# A nanobody against a Bacillus HMA domain-containing protein

The target was an HMA domain-containing protein from an unclassified Bacillus.

Target sequence: MQTAAISLKHVITESSIQNLEKYLSGQEGIERALLDIKKGEMIINYNNEVITLSQILSLIEHQGLCIS

Starting nanobody, numbered sequentially along the chain: QVQLVESGGGLVQTGGSLRLSCAASGRTSSLDLMGWFRQAPGKEREFVSSITRNGGIKFYANSVKGRFTISRDNAKNTVYLQMNSLKAEDTAVYYCAAARVLSDNPGNEYAYDYWGQGTQVTVSS

Backbone model:
Amino acid sequence: MQTAAISLKHVITESSIQNLEKYLSGQEGIERALLDIKKGEMIINYNNEVITLSQILSLIEHQGLCIS
Amino acid sequence: QVQLVESGGGLVQTGGSLRLSCAASGRTSSLDLMGWFRQAPGKEREFVSSITRNGGIKFYANSVKGRFTISRDNAKNTVYLQMNSLKAEDTAVYYCAAARVLSDNPGNEYAYDYWGQGTQVTVSS
């Protein structure tokens, strides 16, 4: 299990935050996803034997977020 | 060649804080990832935390998340590990490590190309 804190370039709307967190947490290999709005970071707890960092970054970008 | 020099280790009481520094010199523009591992006596070296060159992605072992924070100062080619709420089990030699390429498994020690000599952190009750 690993934790990644991924900085985002753009502020997202408040209405989509809970949906984004639920979407990411529902993926196989992601145990928890939380957006830290104050720091502008997505905090992801994941099993690196099930899902790769590249796959996680792709999931975030498919949701319309820009990674720093 | 890249050289990594750790500093900031020492003796601290449980619940206390320490800040480790790792200064990189040499061909530092080639480094995509820098971070920290630790090794307690009689145990295997374990991943603690790492950070990408632009600071956009930070990684933490589960044992330290919420207590340790990694950061960097690119102007000084230096990476910092702020260690808060220290526990006896955090006692170890802490090694700075750096990689030329960010792999999909940044918690694997074999992903890192350069290593420092280590700094001792001792947490006493």

All structures and changes in binding described here were computed, not measured.

## CDR2 and the target's first strand

The first step combined N to W at position 54, K to F at position 58 and F to A at position 59, and computed binding went down sharply. The variant could not be placed reliably on the target. In the starting design, these CDR2 residues had each held something: N54 hydrogen-bonded to the backbone of target S68, K58 formed a salt bridge with target E41, and F59 lay against target A4 and L53. With all three altered, no single replacement could be blamed.

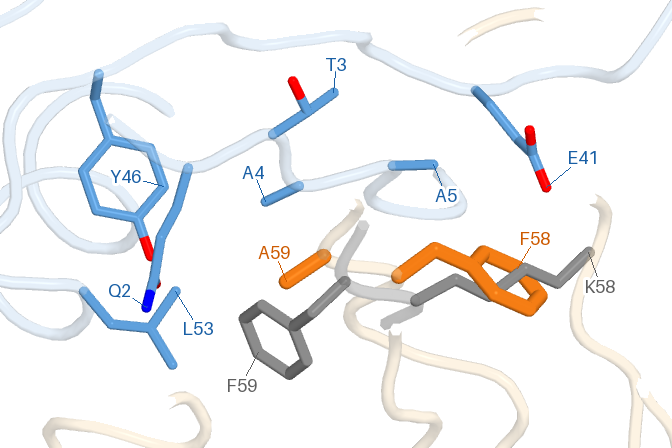
K to F at 58 and F to A at 59, overlaid on the earlier pose near target A4, E41 and L53, with old side chains gray, new ones orange and target residues blue. These views use one predicted model apiece and draw its polar contacts as dashes; the discussion ignores those that don't recur across predictions.

Next came G to S at position 55, I to F at position 57 and L to I at position 102, together predicted to be very harmful. No dependable complex emerged. The binder's G55 had only grazed target S7, but its I57 had rested on target I6 and L57, and its L102, in CDR3, on target L53. Reshaping either hydrophobic contact might have spoiled the fit.

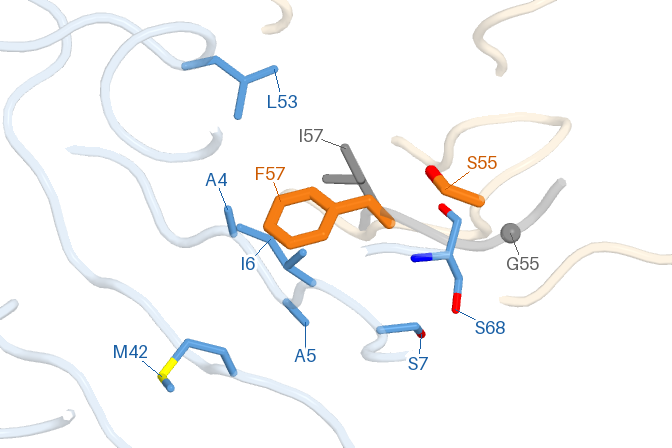
I to F at 57 and G to S at 55, overlaid on the earlier pose near target I6, S7 and L53.

G to E at position 56, on its own, was predicted to impair binding severely. The glycine had made a backbone hydrogen bond with target S7, part of a strand-like pairing that continued from binder K58 to target A5 and from binder Y60 to target T3. The variant's position was left uncertain, perhaps because a long, charged side chain could not fit where the backbones met.

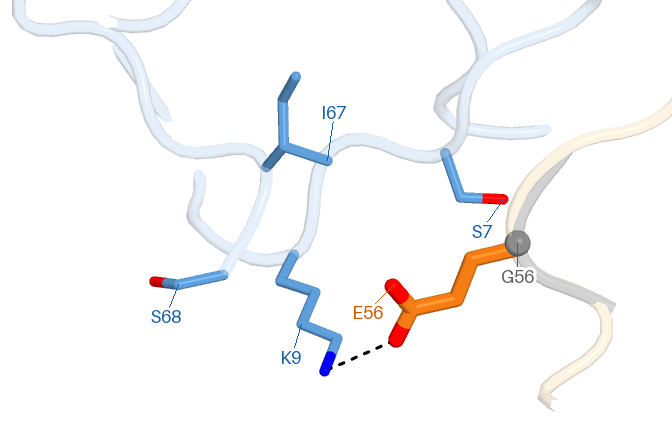
G to E at 56, with target S7, K9, I67 and S68.

With G to A at position 56, P to T at position 106 and G to A at position 107, computed binding went up. A56 kept the backbone bond to target S7 and added contact with target S68, suggesting room for a methyl group. In CDR3, T106 hydrogen-bonded to target Q2, which the proline had only brushed, while A107 stayed marginal. Binder K65 lost its hydrogen bond to target N45. The credit could not be divided, and all three replacements entered the template, the best design so far, on which each next step was built.

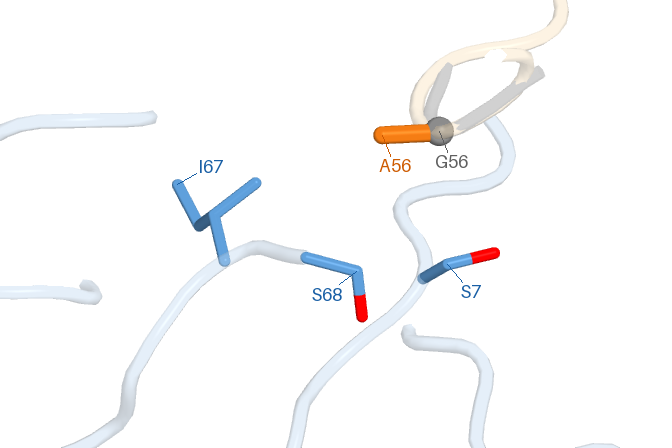
G to A at 56, with target S7, I67 and S68.

K to R at position 58 was predicted to be helpful. Arginine preserved the backbone bond to target A5 and the salt bridge with target E41, and it also leaned on A5 and hydrogen-bonded to target S7. Its broad guanidinium group could probably serve more partners than the amine of lysine. The bond from binder K65 to target N45 returned, and R58 joined the template.

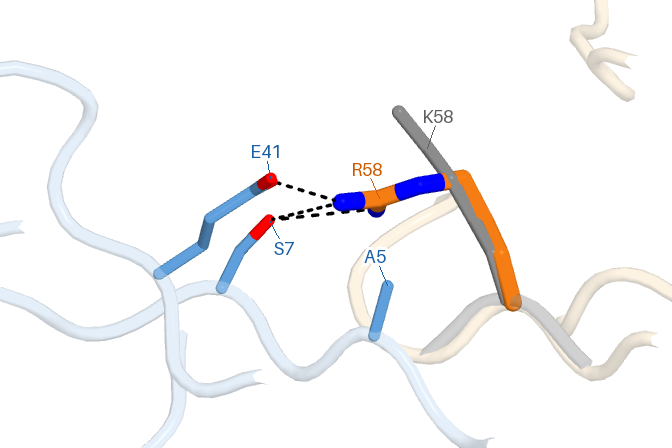
K to R at 58, with target A5, S7 and E41.

After F to Y at position 59, computed binding went down steeply. Tyrosine touched target A4 and L53 just as phenylalanine had, and its hydroxyl found no partner. Binder K65 lost its bond to target N45, and binder D104 its bond to the backbone of target S54. The rigid ring may have positioned the hydroxyl poorly, but the contacts did not explain so large a drop.

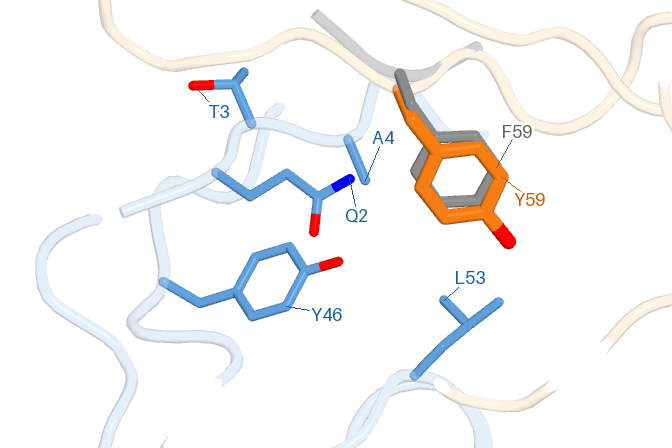
F to Y at 59, with target Q2, A4, Y46 and L53.

## CDR3 at the helix, and CDR2 alongside

D to Y at position 104 was predicted to be strongly harmful. The aspartate had sat against target T52 and hydrogen-bonded to both the side chain and the backbone of target S54, at the start of a helix. Small acidic groups often suit such sites. A bulky ring presumably could not reproduce that arrangement, and the variant had no trustworthy placement.

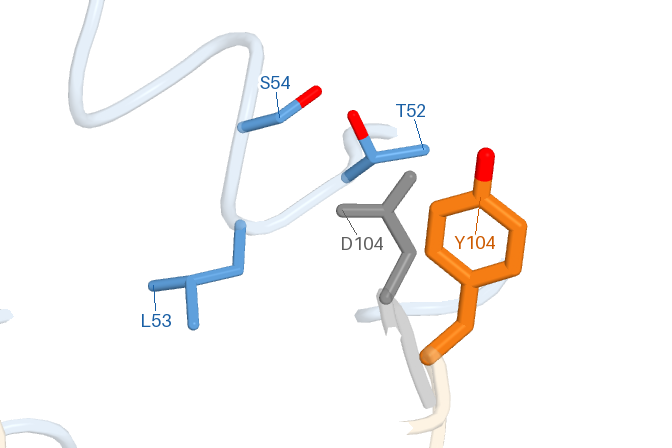
D to Y at 104, with target T52, L53 and S54.

The following step made G to L at position 55, R to K at position 58 and F to Y at position 59, and was predicted to impair binding greatly. The modelled complex was unreliable. Lysine gave up the predicted advantage of arginine, and tyrosine had already fared badly alone, so little could be learned about leucine at a position that had scarcely reached target S7.

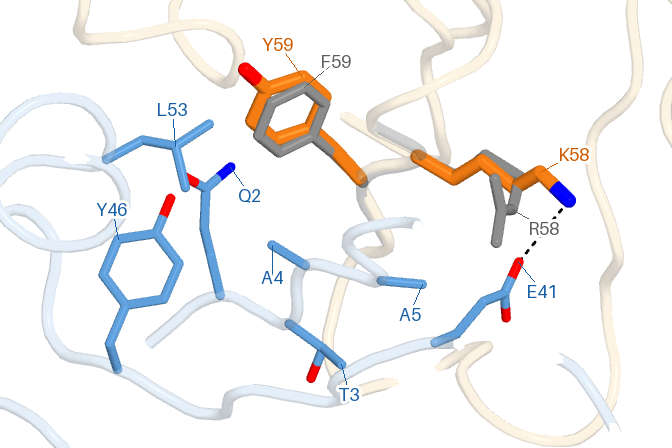
R to K at 58 and F to Y at 59, with target A4, A5, E41 and L53.

Computed binding also went far down with I to V at position 57, R to I at position 58 and D to L at position 104. No clear binding arrangement remained. The set shortened the side chain lying on target I6 and L57 and removed the charged groups that had engaged target E41 and S54. Any of these losses could have mattered.

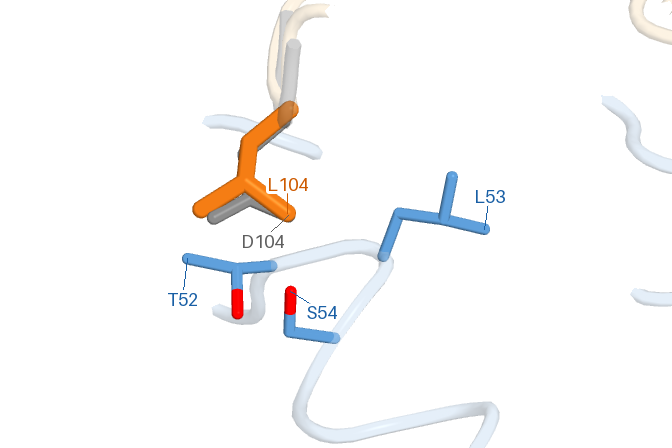
D to L at 104, overlaid on the earlier pose near target T52, L53 and S54.

A to D at position 56, R to Y at position 58 and F to H at position 59 were jointly predicted to do great harm. The nanobody's location became uncertain. An acid now stood where alanine had touched target S68, recalling the earlier glutamate, while target E41 lost its positive partner and target A4 and L53 faced a more polar ring. The effects could not be separated.

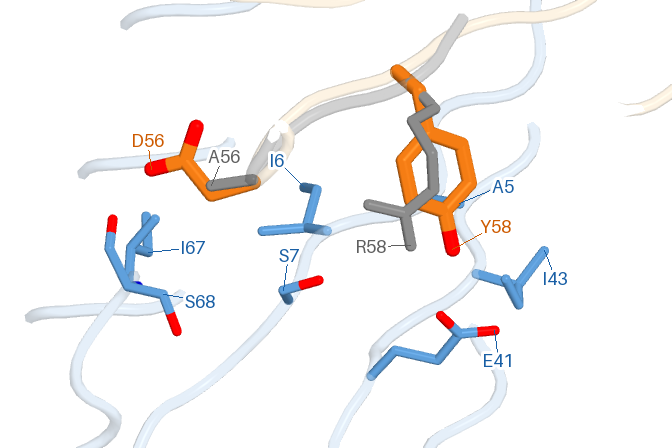
R to Y at 58 and A to D at 56, overlaid on the earlier pose near target A5, S7, E41 and S68.

N to Q at position 54, S to R at position 103 and N to H at position 105 were predicted to impair binding. Binder Q54 had no lasting contact, whereas asparagine had bonded to the backbone of target S68. Binder H105 merely skimmed target N48, to which N105 had hydrogen-bonded, and position 103 stayed at the fringe of target L53. The two lost bonds were a plausible cause, though neither was tested alone.

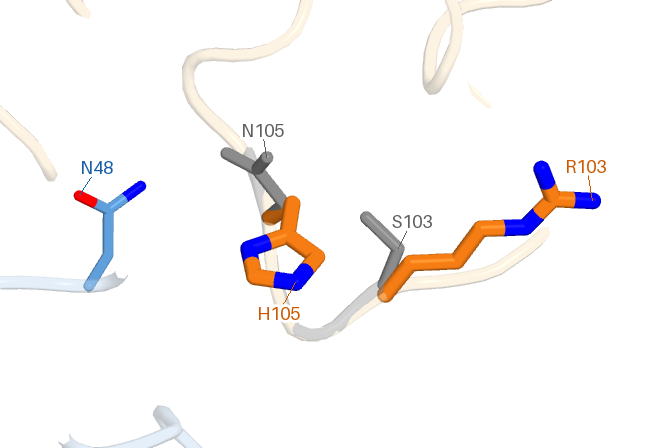
N to H at 105 and S to R at 103, with target N48.

## The middle of the CDR2 strand

R to L at position 58 sent computed binding down a long way. The variant found no convincing placement. Leucine might have covered target A5, but its side chain could neither pair with target E41 nor hydrogen-bond to target S7, so hydrophobic contact alone seemed insufficient.

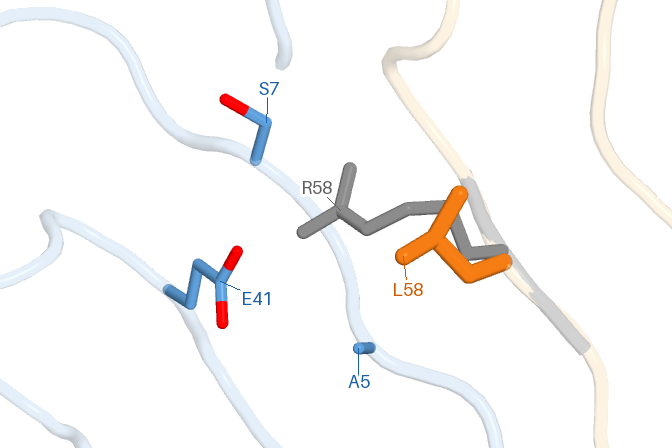
R to L at 58, with target A5, S7 and E41.

For I to W at position 57, the prediction was severely impaired binding. The isoleucine had nestled against target I6 and L57, between strand and helix. Tryptophan was probably too large for that space, and the complex could not be modelled with any certainty.

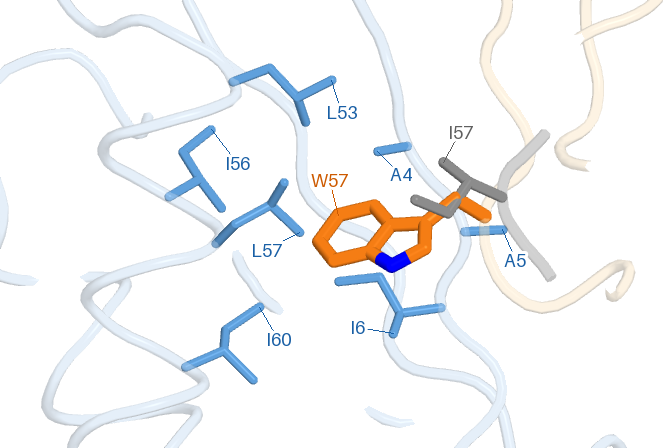
I to W at 57, with target I6, L53 and L57.

R to S at position 58 was predicted to be highly harmful, and left the binding geometry unresolved. Serine was polar, but short and uncharged, and unlikely to replace the links to target E41 and S7. Together with leucine, it suggested that this position needed both reach and positive charge.

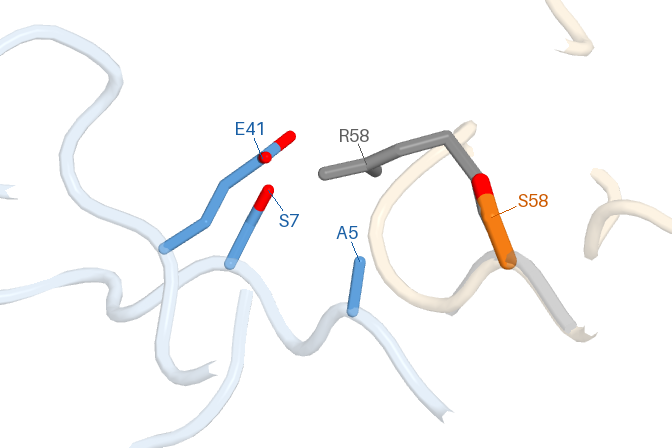
R to S at 58, with target A5, S7 and E41.

F to E at position 59 was predicted to improve binding. Glutamate retained the contacts with target A4 and L53 and added hydrogen bonds to target Q2 and Y46. Its flexible stem apparently covered the nonpolar surface while its carboxylate reached polar partners that tyrosine had not engaged. Binder F47 also gained contact with target Q2, and binder I57 with target L53. The same K65 and D104 bonds disappeared as with tyrosine, so their loss alone was unlikely to explain that earlier drop. E59 was carried into the template.

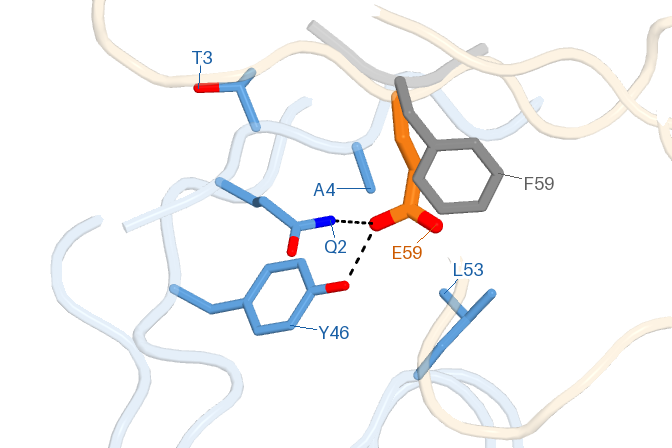
F to E at 59, with target Q2, A4, Y46 and L53.

## The helix-facing side

S to N at position 103 was predicted to be harmless, with computed binding about unchanged. Neither side chain held a stable contact with the target. Nearby, binder D104 regained its bond to the backbone of target S54 and sat closer against that residue, while binder N105 lost its bond to target N48. These shifts may have cancelled, and the template kept serine.

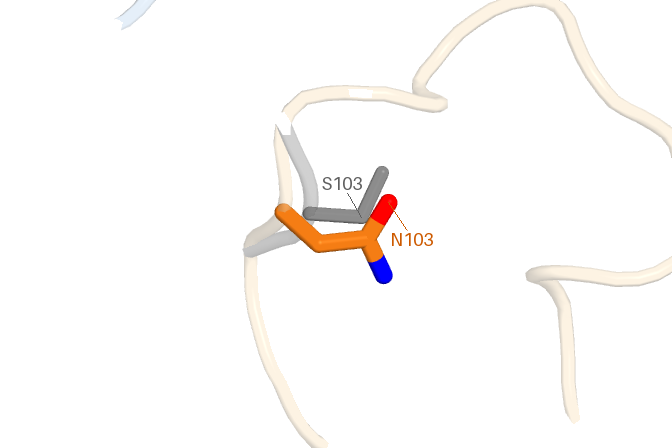
S to N at 103, with no target residue close enough to be drawn.

With I to F at position 57, this time alone, computed binding went down heavily. Isoleucine had been touching target I6, L53 and L57, whereas the variant had no credible placement. As with tryptophan, an aromatic ring seemed a poor match for a space that suited a branched aliphatic side chain.

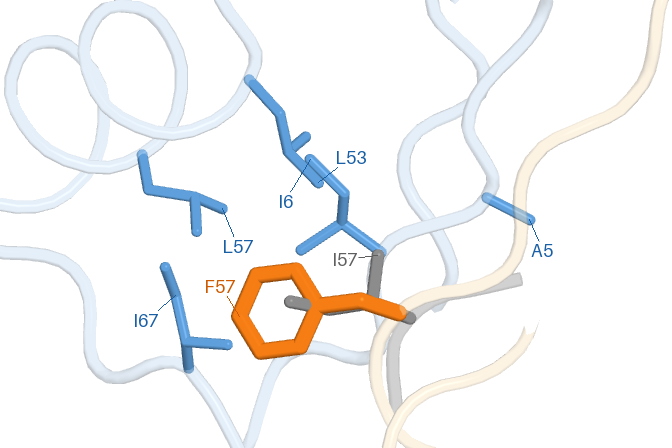
I to F at 57, with target I6, L53 and L57.

D to S at position 104 was predicted to impair binding. Serine made a backbone-to-backbone hydrogen bond with target L53, but gave up the contact with target T52 and the hydrogen bond to target S54. Unlike tyrosine, it left the complex defined, which suggested that a small residue fitted here but could not do the work of the carboxylate.

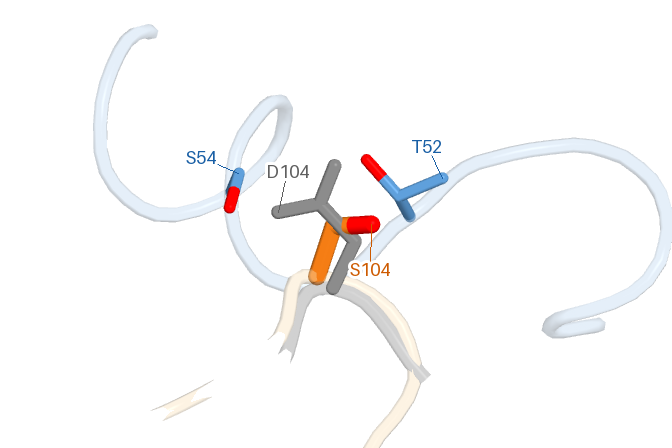
D to S at 104, with target T52 and S54.

## What this target wants from a binder

The best design carried A56, R58, E59, T106 and A107. Its computed binding was far above that of the starting nanobody, and its interface was predicted with confidence.

Final sequence: QVQLVESGGGLVQTGGSLRLSCAASGRTSSLDLMGWFRQAPGKEREFVSSITRNGAIREYANSVKGRFTISRDNAKNTVYLQMNSLKAEDTAVYYCAAARVLSDNTANEYAYDYWGQGTQVTVSS

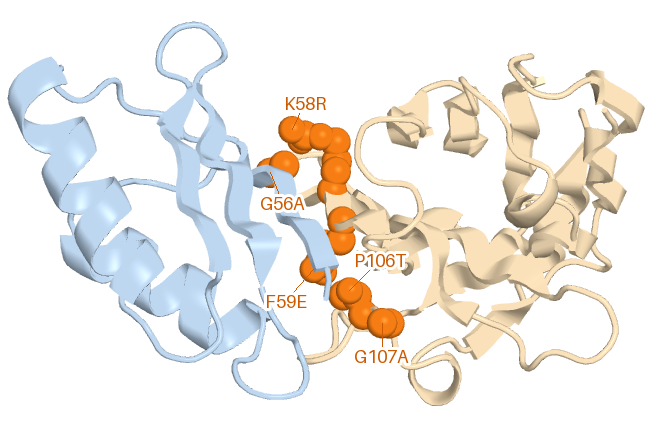
The final complex, with the target pale blue, the binder pale orange and side chains that differ from the start as orange spheres.

The predictions favored a binder that paired with the target's first strand, through backbone bonds from binder positions 56, 58, 60 and 62 to target S7, A5, T3 and M1. Along that stretch, they favored a small residue at 56, isoleucine at 57 against target I6, L53 and L57, and arginine at 58 to reach target E41 and S7. At 59 they favored glutamate, which combined nonpolar contact with hydrogen bonds to target Q2 and Y46.

Around this core, they favored aspartate at binder position 104 for target T52 and S54 and, less certainly, asparagines at 54 and 105 for target S68 and N48. Binder framework residues F47 and K65 added contact with target Q2 and T3. Position 103 tolerated asparagine, and the separate value of T106 and A107 remained unknown, since neither held a steady contact in the final complex.

The replacements to avoid, according to the predictions, were glutamate at binder position 56, aromatic rings at 57, uncharged residues at 58, tyrosine at 59, and either a bulky ring or serine in place of the aspartate at 104.